Engineer: A tryptophan on a loop marks the site on our target, a UspA domain-containing protein from Chloroflexota.

The target sequence is: MSERILIPLDGSRSSEAAIYQVMNLLCDIKPTETTEIVLLEVIKPLVKHIPVEGGVVDISGEEDELEMMKDNACQYLKETTGKLKLMGVGVSCEVIVSQNGESTADTIIRAEKELNGNLVVMSLPEKHGLKHWTAHHMAETVLDKGSVPVIMVSAHN

The starting minibinder is: MKYRVEFYRDEDGRFFLLFFDPDTDEPVYAIPIAKKDEETAKRFVDLYDSGEITAKELIELLAELRKEYKKKR

Structure prediction before any mutation:
Amino acid sequence: MSERILIPLDGSRSSEAAIYQVMNLLCDIKPTETTEIVLLEVIKPLVKHIPVEGGVVDISGEEDELEMMKDNACQYLKETTGKLKLMGVGVSCEVIVSQNGESTADTIIRAEKELNGNLVVMSLPEKHGLKHWTAHHMAETVLDKGSVPVIMVSAHN
Amino acid sequence: MKYRVEFYRDEDGRFFLLFFDPDTDEPVYAIPIAKKDEETAKRFVDLYDSGEITAKELIELLAELRKEYKKKR
Repeated sequence: MSERILIPLDGSRSSEAAIYQVMNLLCDIKPTETTEIVLLEVIKPLVKHIPVEGGVVDISGEEDELEMMKDNACQYLKETTGKLKLMGVGVSCEVIVSQNGESTADTIIRAEKELNGNLVVMSLPEKHGLKHWTAHHMAETVLDKGSVPVIMVSAHN
Repeated sequence: MKYRVEFYRDEDGRFFLLFFDPDTDEPVYAIPIAKKDEETAKRFVDLYDSGEITAKELIELLAELRKEYKKKR
């Protein structure tokens, strides 16, 4: 199996803390020279809903706002990439913009196809107790609608 | 192996394989298991617990079950 591991990050402290658990996971699965890690951040463009006769018309936010969101995501991913590169695995980053009507989960599922992902690793908020682990509906959606396995990792440090 | 694994079913019926840190006994990984795969996943965990397969092999076997789901639709 070609190993291309997608790791959605949202810029939160929980996402960053989970990188250490990802490093532990990589030690457990012992990646090959061909294993690649793709850090990805999903951006949802601003959408204004204008009521009209018979429905709603969606208007995208301005191009400058979207570009600033991409720049911020790119800088965040570059900082996080450095931590993983110290492990000697191939690491890249991708900023993925949600399309109209896509949830974050749907966008991740689309990325599975576009990036040839074999595994999705999703971080959980720093929480205690098993009920917090199972309340992560995005991971369940990605598993059910997607094509690859999902591993959820703890954000403990 | 290093991790203790355990199946967990929540109150909504969702099924997970949990990996626990052997020193702290806190969950560190969780893998959701589709309903159609539950019996097969139990057999894979039996192999892991007996030492016949590694954690990497367990994860790979679970990924193969997922491919079957996607191929269907």

How do they meet?

Analyst: The binder's third strand pairs with the target backbone at M152 and S154, near that tryptophan, target W133. Its second helix lies against target L143 and P149. All structures and outcomes here are predictions rather than measurements. Each design is compared with the parent sequence, meaning the best so far.

Engineer: Binder R14, on the second strand, forms a salt bridge with target E140 and hydrogen bonds to H137 and the T134 backbone. What's the binding outcome of R14→K?

Analyst: No meaningful shift is predicted, so R14 stays. Lysine keeps the salt bridge and drops the hydrogen bonds, suggesting those bonds add little.

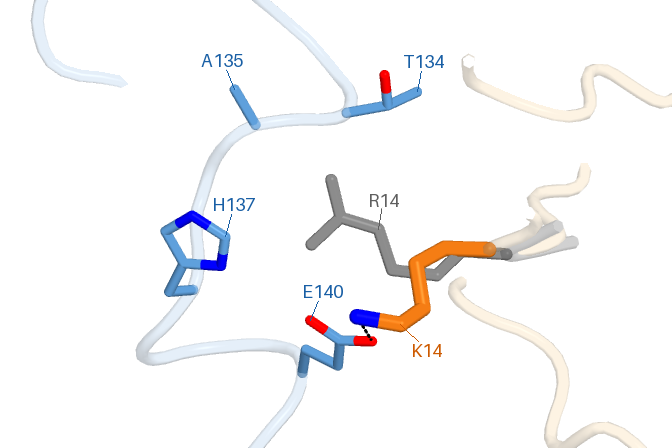
R14→K is shown with the old side chain gray, the new one orange, and target T134, H137 and E140 blue. Each close-up shows one of several predicted models, with close polar atoms joined by dashes; the text follows the consensus of the predictions, so the two can differ.

Engineer: Binder A63, on the second helix, touches target P149. Is binding lower or higher after A63→F?

Analyst: Far higher, by prediction, and this becomes the parent sequence. The ring reaches target L119 and I151 as well as P149, probably covering a hydrophobic patch that alanine leaves open.

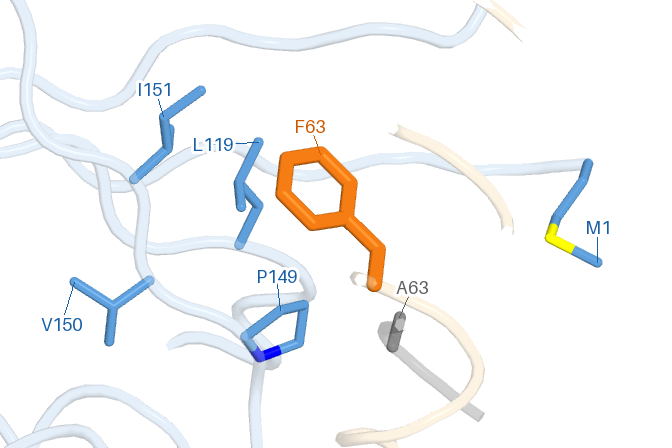
A63→F is shown with target L119, P149 and I151.

Engineer: Binder E11, in a loop, makes a salt bridge with target K131. Does E11→I cost us anything?

Analyst: Yes, much of the predicted binding is lost. Isoleucine finds no stable contact, and the binder shifts position. A hydrophobic side chain may suit this loop poorly.

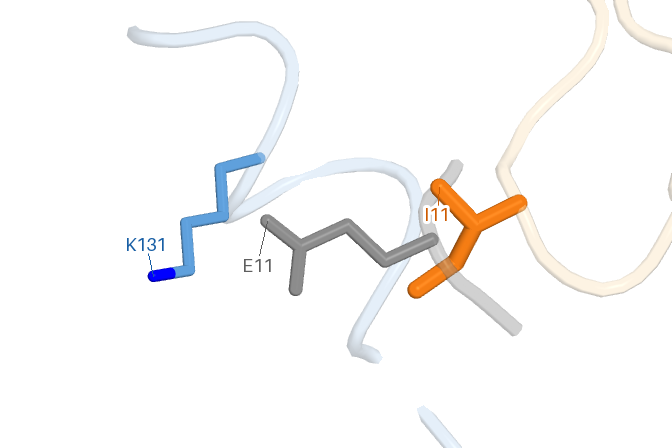
E11→I is shown with target K131.

Engineer: Binder P32, on the third strand, rests against target L143. Describe how the P32→Y design binds compared with the parent sequence.

Analyst: It is predicted to bind far more weakly. No reliable bound arrangement emerges, so there are no new contacts to interpret. Tyrosine may be too bulky here.

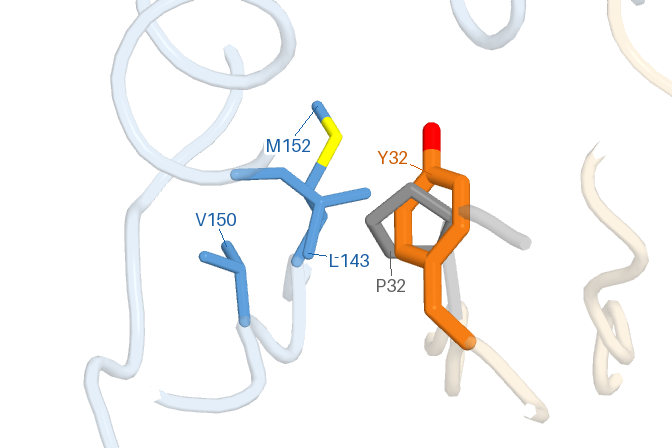
P32→Y is shown with target L143, V150 and M152.

Engineer: Binder A30, on the same strand, touches target W133 and M152 and pairs with the M152 backbone. What's the outcome of A30→W?

Analyst: A reduction in predicted binding. Tryptophan keeps those contacts and adds target L124 and L130, but the binder shifts, bringing its D12 near the like-charged target E140. Accommodating the ring seems to disturb the surrounding fit.

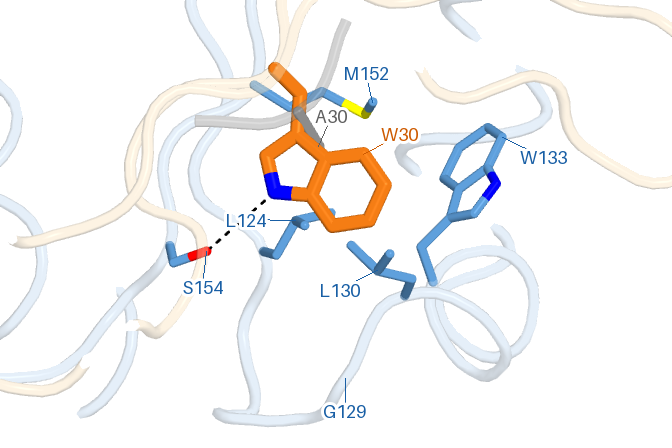
A30→W is shown with target L124, L130, W133 and M152.

Engineer: Next door, binder I31 lies against target I151. Is binding lower or higher after I31→A?

Analyst: Far lower in the prediction, with no dependable placement on the target. Alanine is probably too short to maintain the hydrophobic contact between the strands.

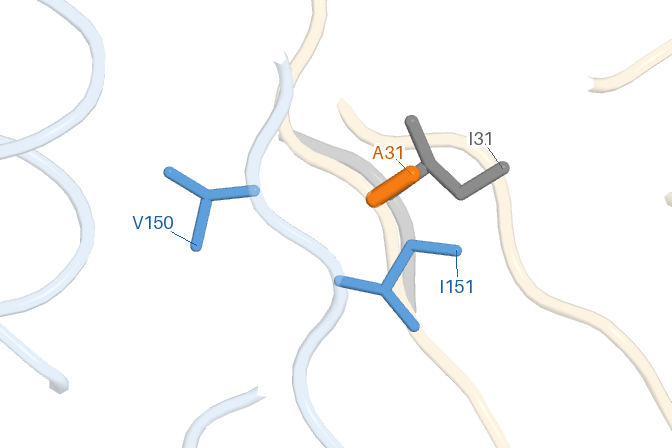
I31→A is shown with target V150 and I151.

Engineer: In the parent sequence, binder R14 touches target E140 and forms a salt bridge with it. Does R14→M cost us anything?

Analyst: No cost; predicted binding holds, and the parent sequence stays. Methionine still touches E140 but cannot pair charges, so the salt bridge appears dispensable.

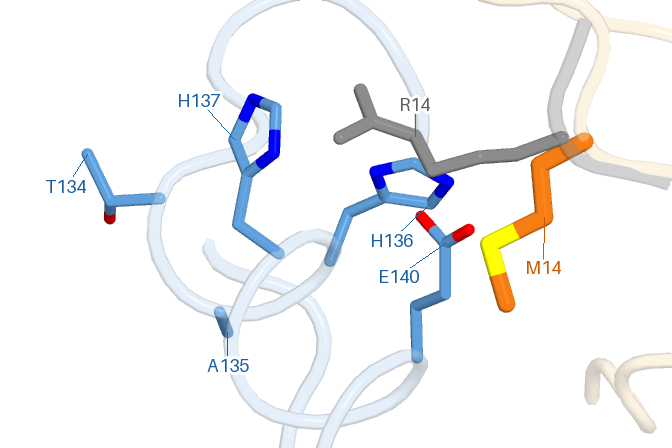
R14→M is shown with target T134, H137 and E140.

Engineer: Back to binder A30, against target W133 and M152. Describe how A30→S binds compared with the parent sequence.

Analyst: Far more weakly, according to the prediction. Serine keeps the same contacts and backbone bond, so these don't explain it. One possibility is that its hydroxyl is costly to bury among nonpolar neighbors.

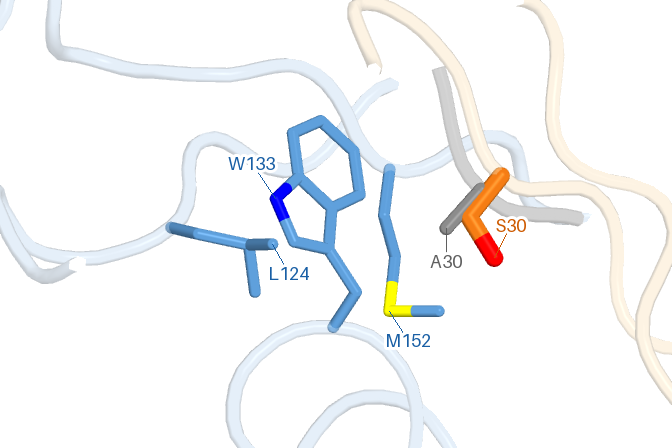
A30→S is shown with target L124, W133 and M152.

Engineer: Binder K67, on the second helix, leans on target P149. What's the binding outcome of K67→Y?

Analyst: A predicted reduction. Tyrosine touches target V148 and P149, while binder R66 loses contact with P149. The ring may gain its place at its neighbor's expense.

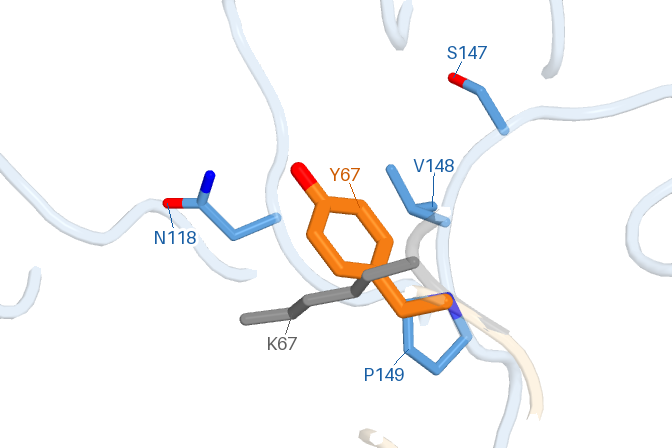
K67→Y is shown with target V148 and P149.

Engineer: Take binder I31 again, the strand partner of target I151. Is binding lower or higher after I31→N?

Analyst: Predicted binding is far lower, and the complex has no trustworthy arrangement. Asparagine is nearer isoleucine's size than alanine is, but polar, so the position likely needs both bulk and hydrophobicity.

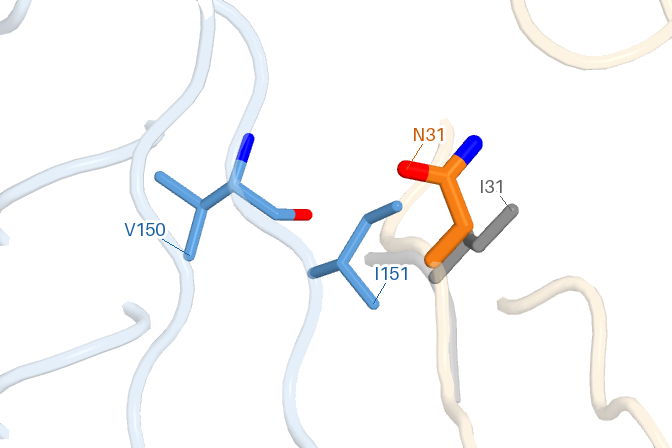
I31→N is shown with target V150 and I151.

Engineer: Does P32→I, at the binder's strand contact with target L143, cost us anything?

Analyst: Yes, a large loss of binding is predicted. Isoleucine reaches target A139, E140 and M152 besides L143, while binder L18 loses target L130. Since tyrosine also fares badly, proline's compact shape or backbone constraint may be what matters.

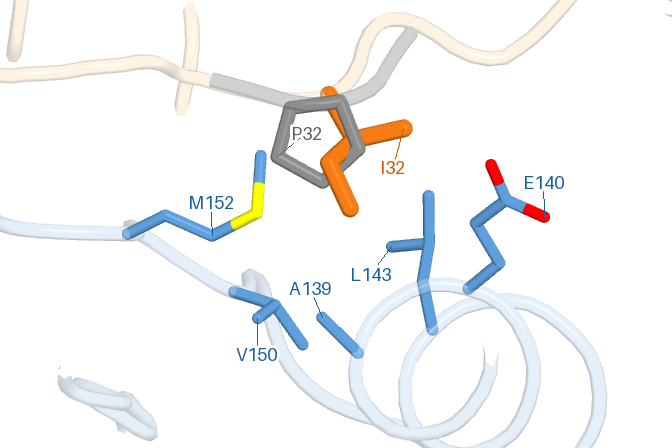
P32→I is shown with target A139, E140, L143 and M152.

Engineer: Binder D10, on the first strand, touches target T134. What's the outcome of D10→E?

Analyst: A reduction in modelled binding. Glutamate hydrogen bonds to T134, and binder E11 loses its bridge to target K131. That bridge also disappears harmlessly with R14→M, so the contacts leave the cause unclear.

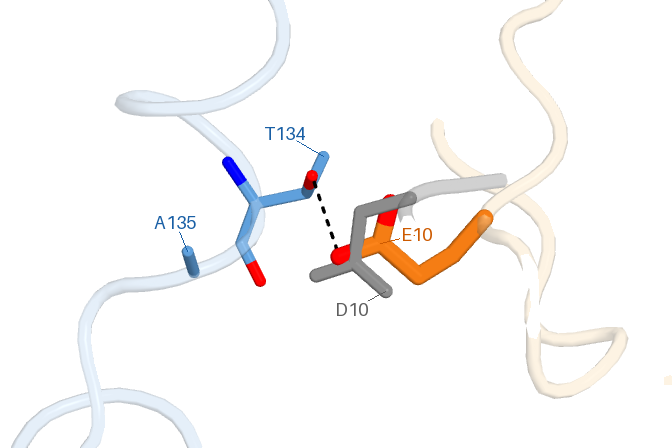
D10→E is shown with target T134 and A135.

Engineer: Is binding lower or higher after A30→Y, where the binder's alanine meets target W133 and M152?

Analyst: Lower, as computed. Tyrosine keeps M152 and adds target L124, L130, V153 and S154, but loses W133, while binder Y8 and F16 leave target T134. Like tryptophan, it probably forces an unfavorable rearrangement.

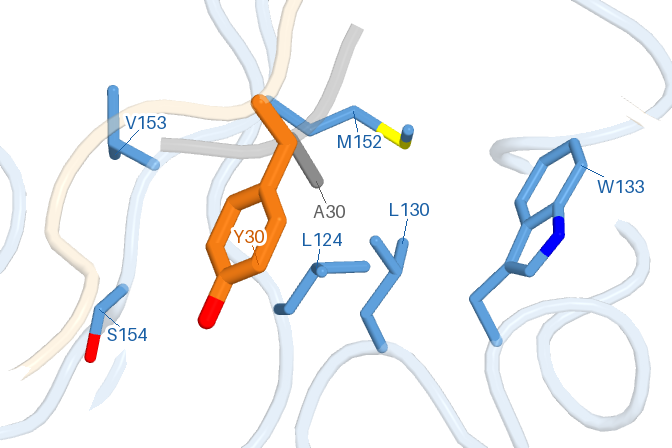
A30→Y is shown with target L124, L130, W133 and M152.

Engineer: Binder D12, in a loop, only grazes target H137. Does D12→Q cost us anything?

Analyst: No, binding is expected to hold, and D12 stays. Glutamine makes no lasting contact, suggesting a peripheral position. The bridge from binder E11 to target K131 again vanishes without penalty.

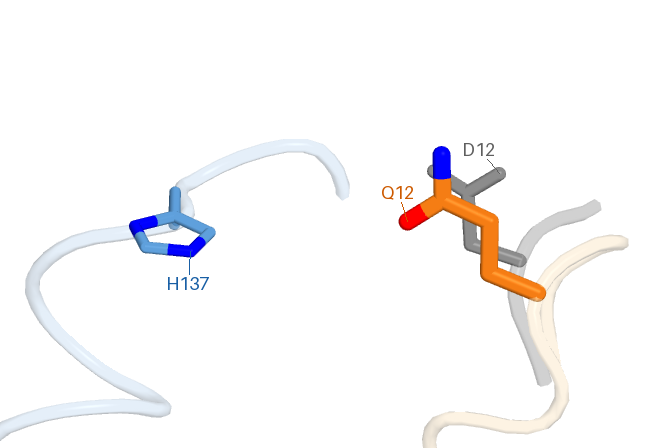
D12→Q is shown with target H137.

Engineer: E11→M replaces the binder's side of that bridge to target K131. Describe its binding compared with the parent sequence.

Analyst: It is predicted to bind far more weakly. Methionine has no consistent partner, and binder V28 loses target Q21. Other designs tolerate losing the bridge, so both E11 results may reflect the loop's need for a charged or polar residue.

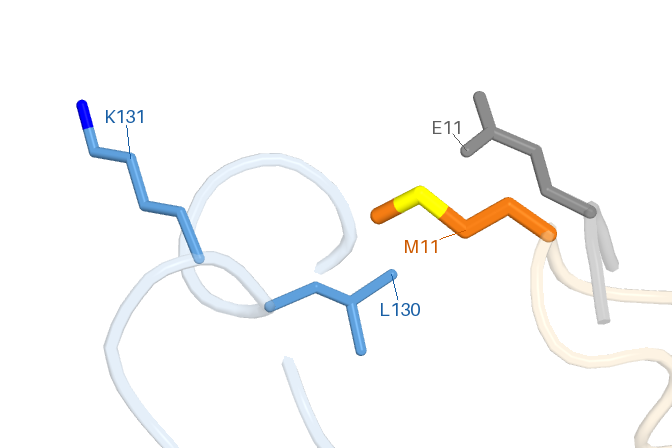
E11→M is shown with target L130 and K131.

Engineer: Binder R66, on the second helix, touches target L143 and P149 and hydrogen bonds to the L143 backbone. What's the binding outcome of R66→Q?

Analyst: A predicted improvement, making this the parent sequence. Glutamine touches both residues but bonds to the backbone of target V150 instead. Binder Y29 and K70 also gain bonds to the target backbone, at N24 and L143 respectively. The amide's reach seems well matched to the target strand.

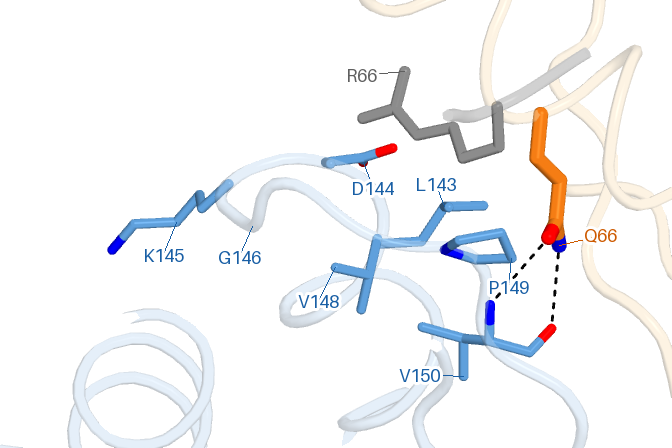
R66→Q is shown with target L143, P149 and V150.

Engineer: With binder Q66 now meeting target L143, P149 and V150, is binding lower or higher after Q66→N?

Analyst: Lower, by prediction. Asparagine retains only P149. Being one methylene shorter, it probably cannot deliver its amide to the V150 backbone.

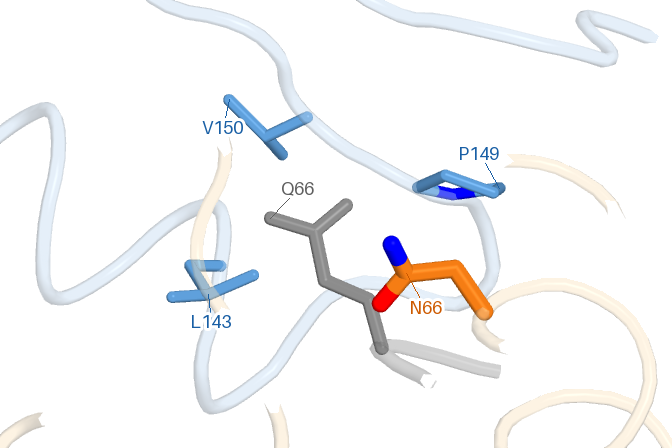
Q66→N is shown with target L143, P149 and V150.

Engineer: Binder F16, on the second strand, sits against target M152. Does F16→T cost us anything?

Analyst: No cost is predicted, though F16 is retained. Threonine only brushes target W133 and T134, while binder Y69 gains a hydrogen bond to target D144. Either the ring contributes little or changes elsewhere compensate.

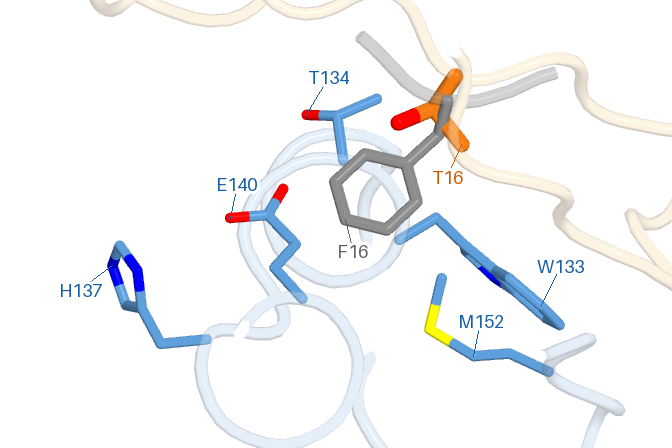
F16→T is shown with target W133, T134 and M152.

Engineer: Which design is best overall?

Analyst: A63→F + R66→Q, which has a confidently modelled interface and is predicted to bind far better than the start.

Its sequence is: MKYRVEFYRDEDGRFFLLFFDPDTDEPVYAIPIAKKDEETAKRFVDLYDSGEITAKELIELLFELQKEYKKKR

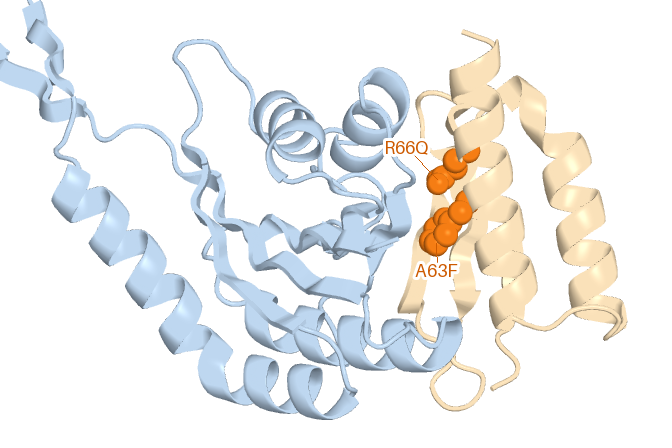
The final complex is shown with the target pale blue, the binder pale orange, and the side chains from A63→F + R66→Q as orange spheres.

Engineer: What does this target want from a binder?

Analyst: The predictions favor a paired strand backed by a helix. On the strand, binder V28 and A30 bond to the target backbone at S154 and M152. The favored side chains are small, nonpolar alanine at 30, hydrophobic isoleucine at 31 against target I151, and proline at 32 against target L143. On the helix, they are phenylalanine at 63, covering target L119, P149 and I151, and glutamine at 66, long enough to reach the target V150 backbone.

Binder positions 12, 14 and 16 tolerate the replacements tried. The predictions disfavor hydrophobic residues at 11, glutamate at 10, tyrosine at 67, polar residues at 30 or 31, and added bulk at 30 or 32, even when that bulk touches more of the target.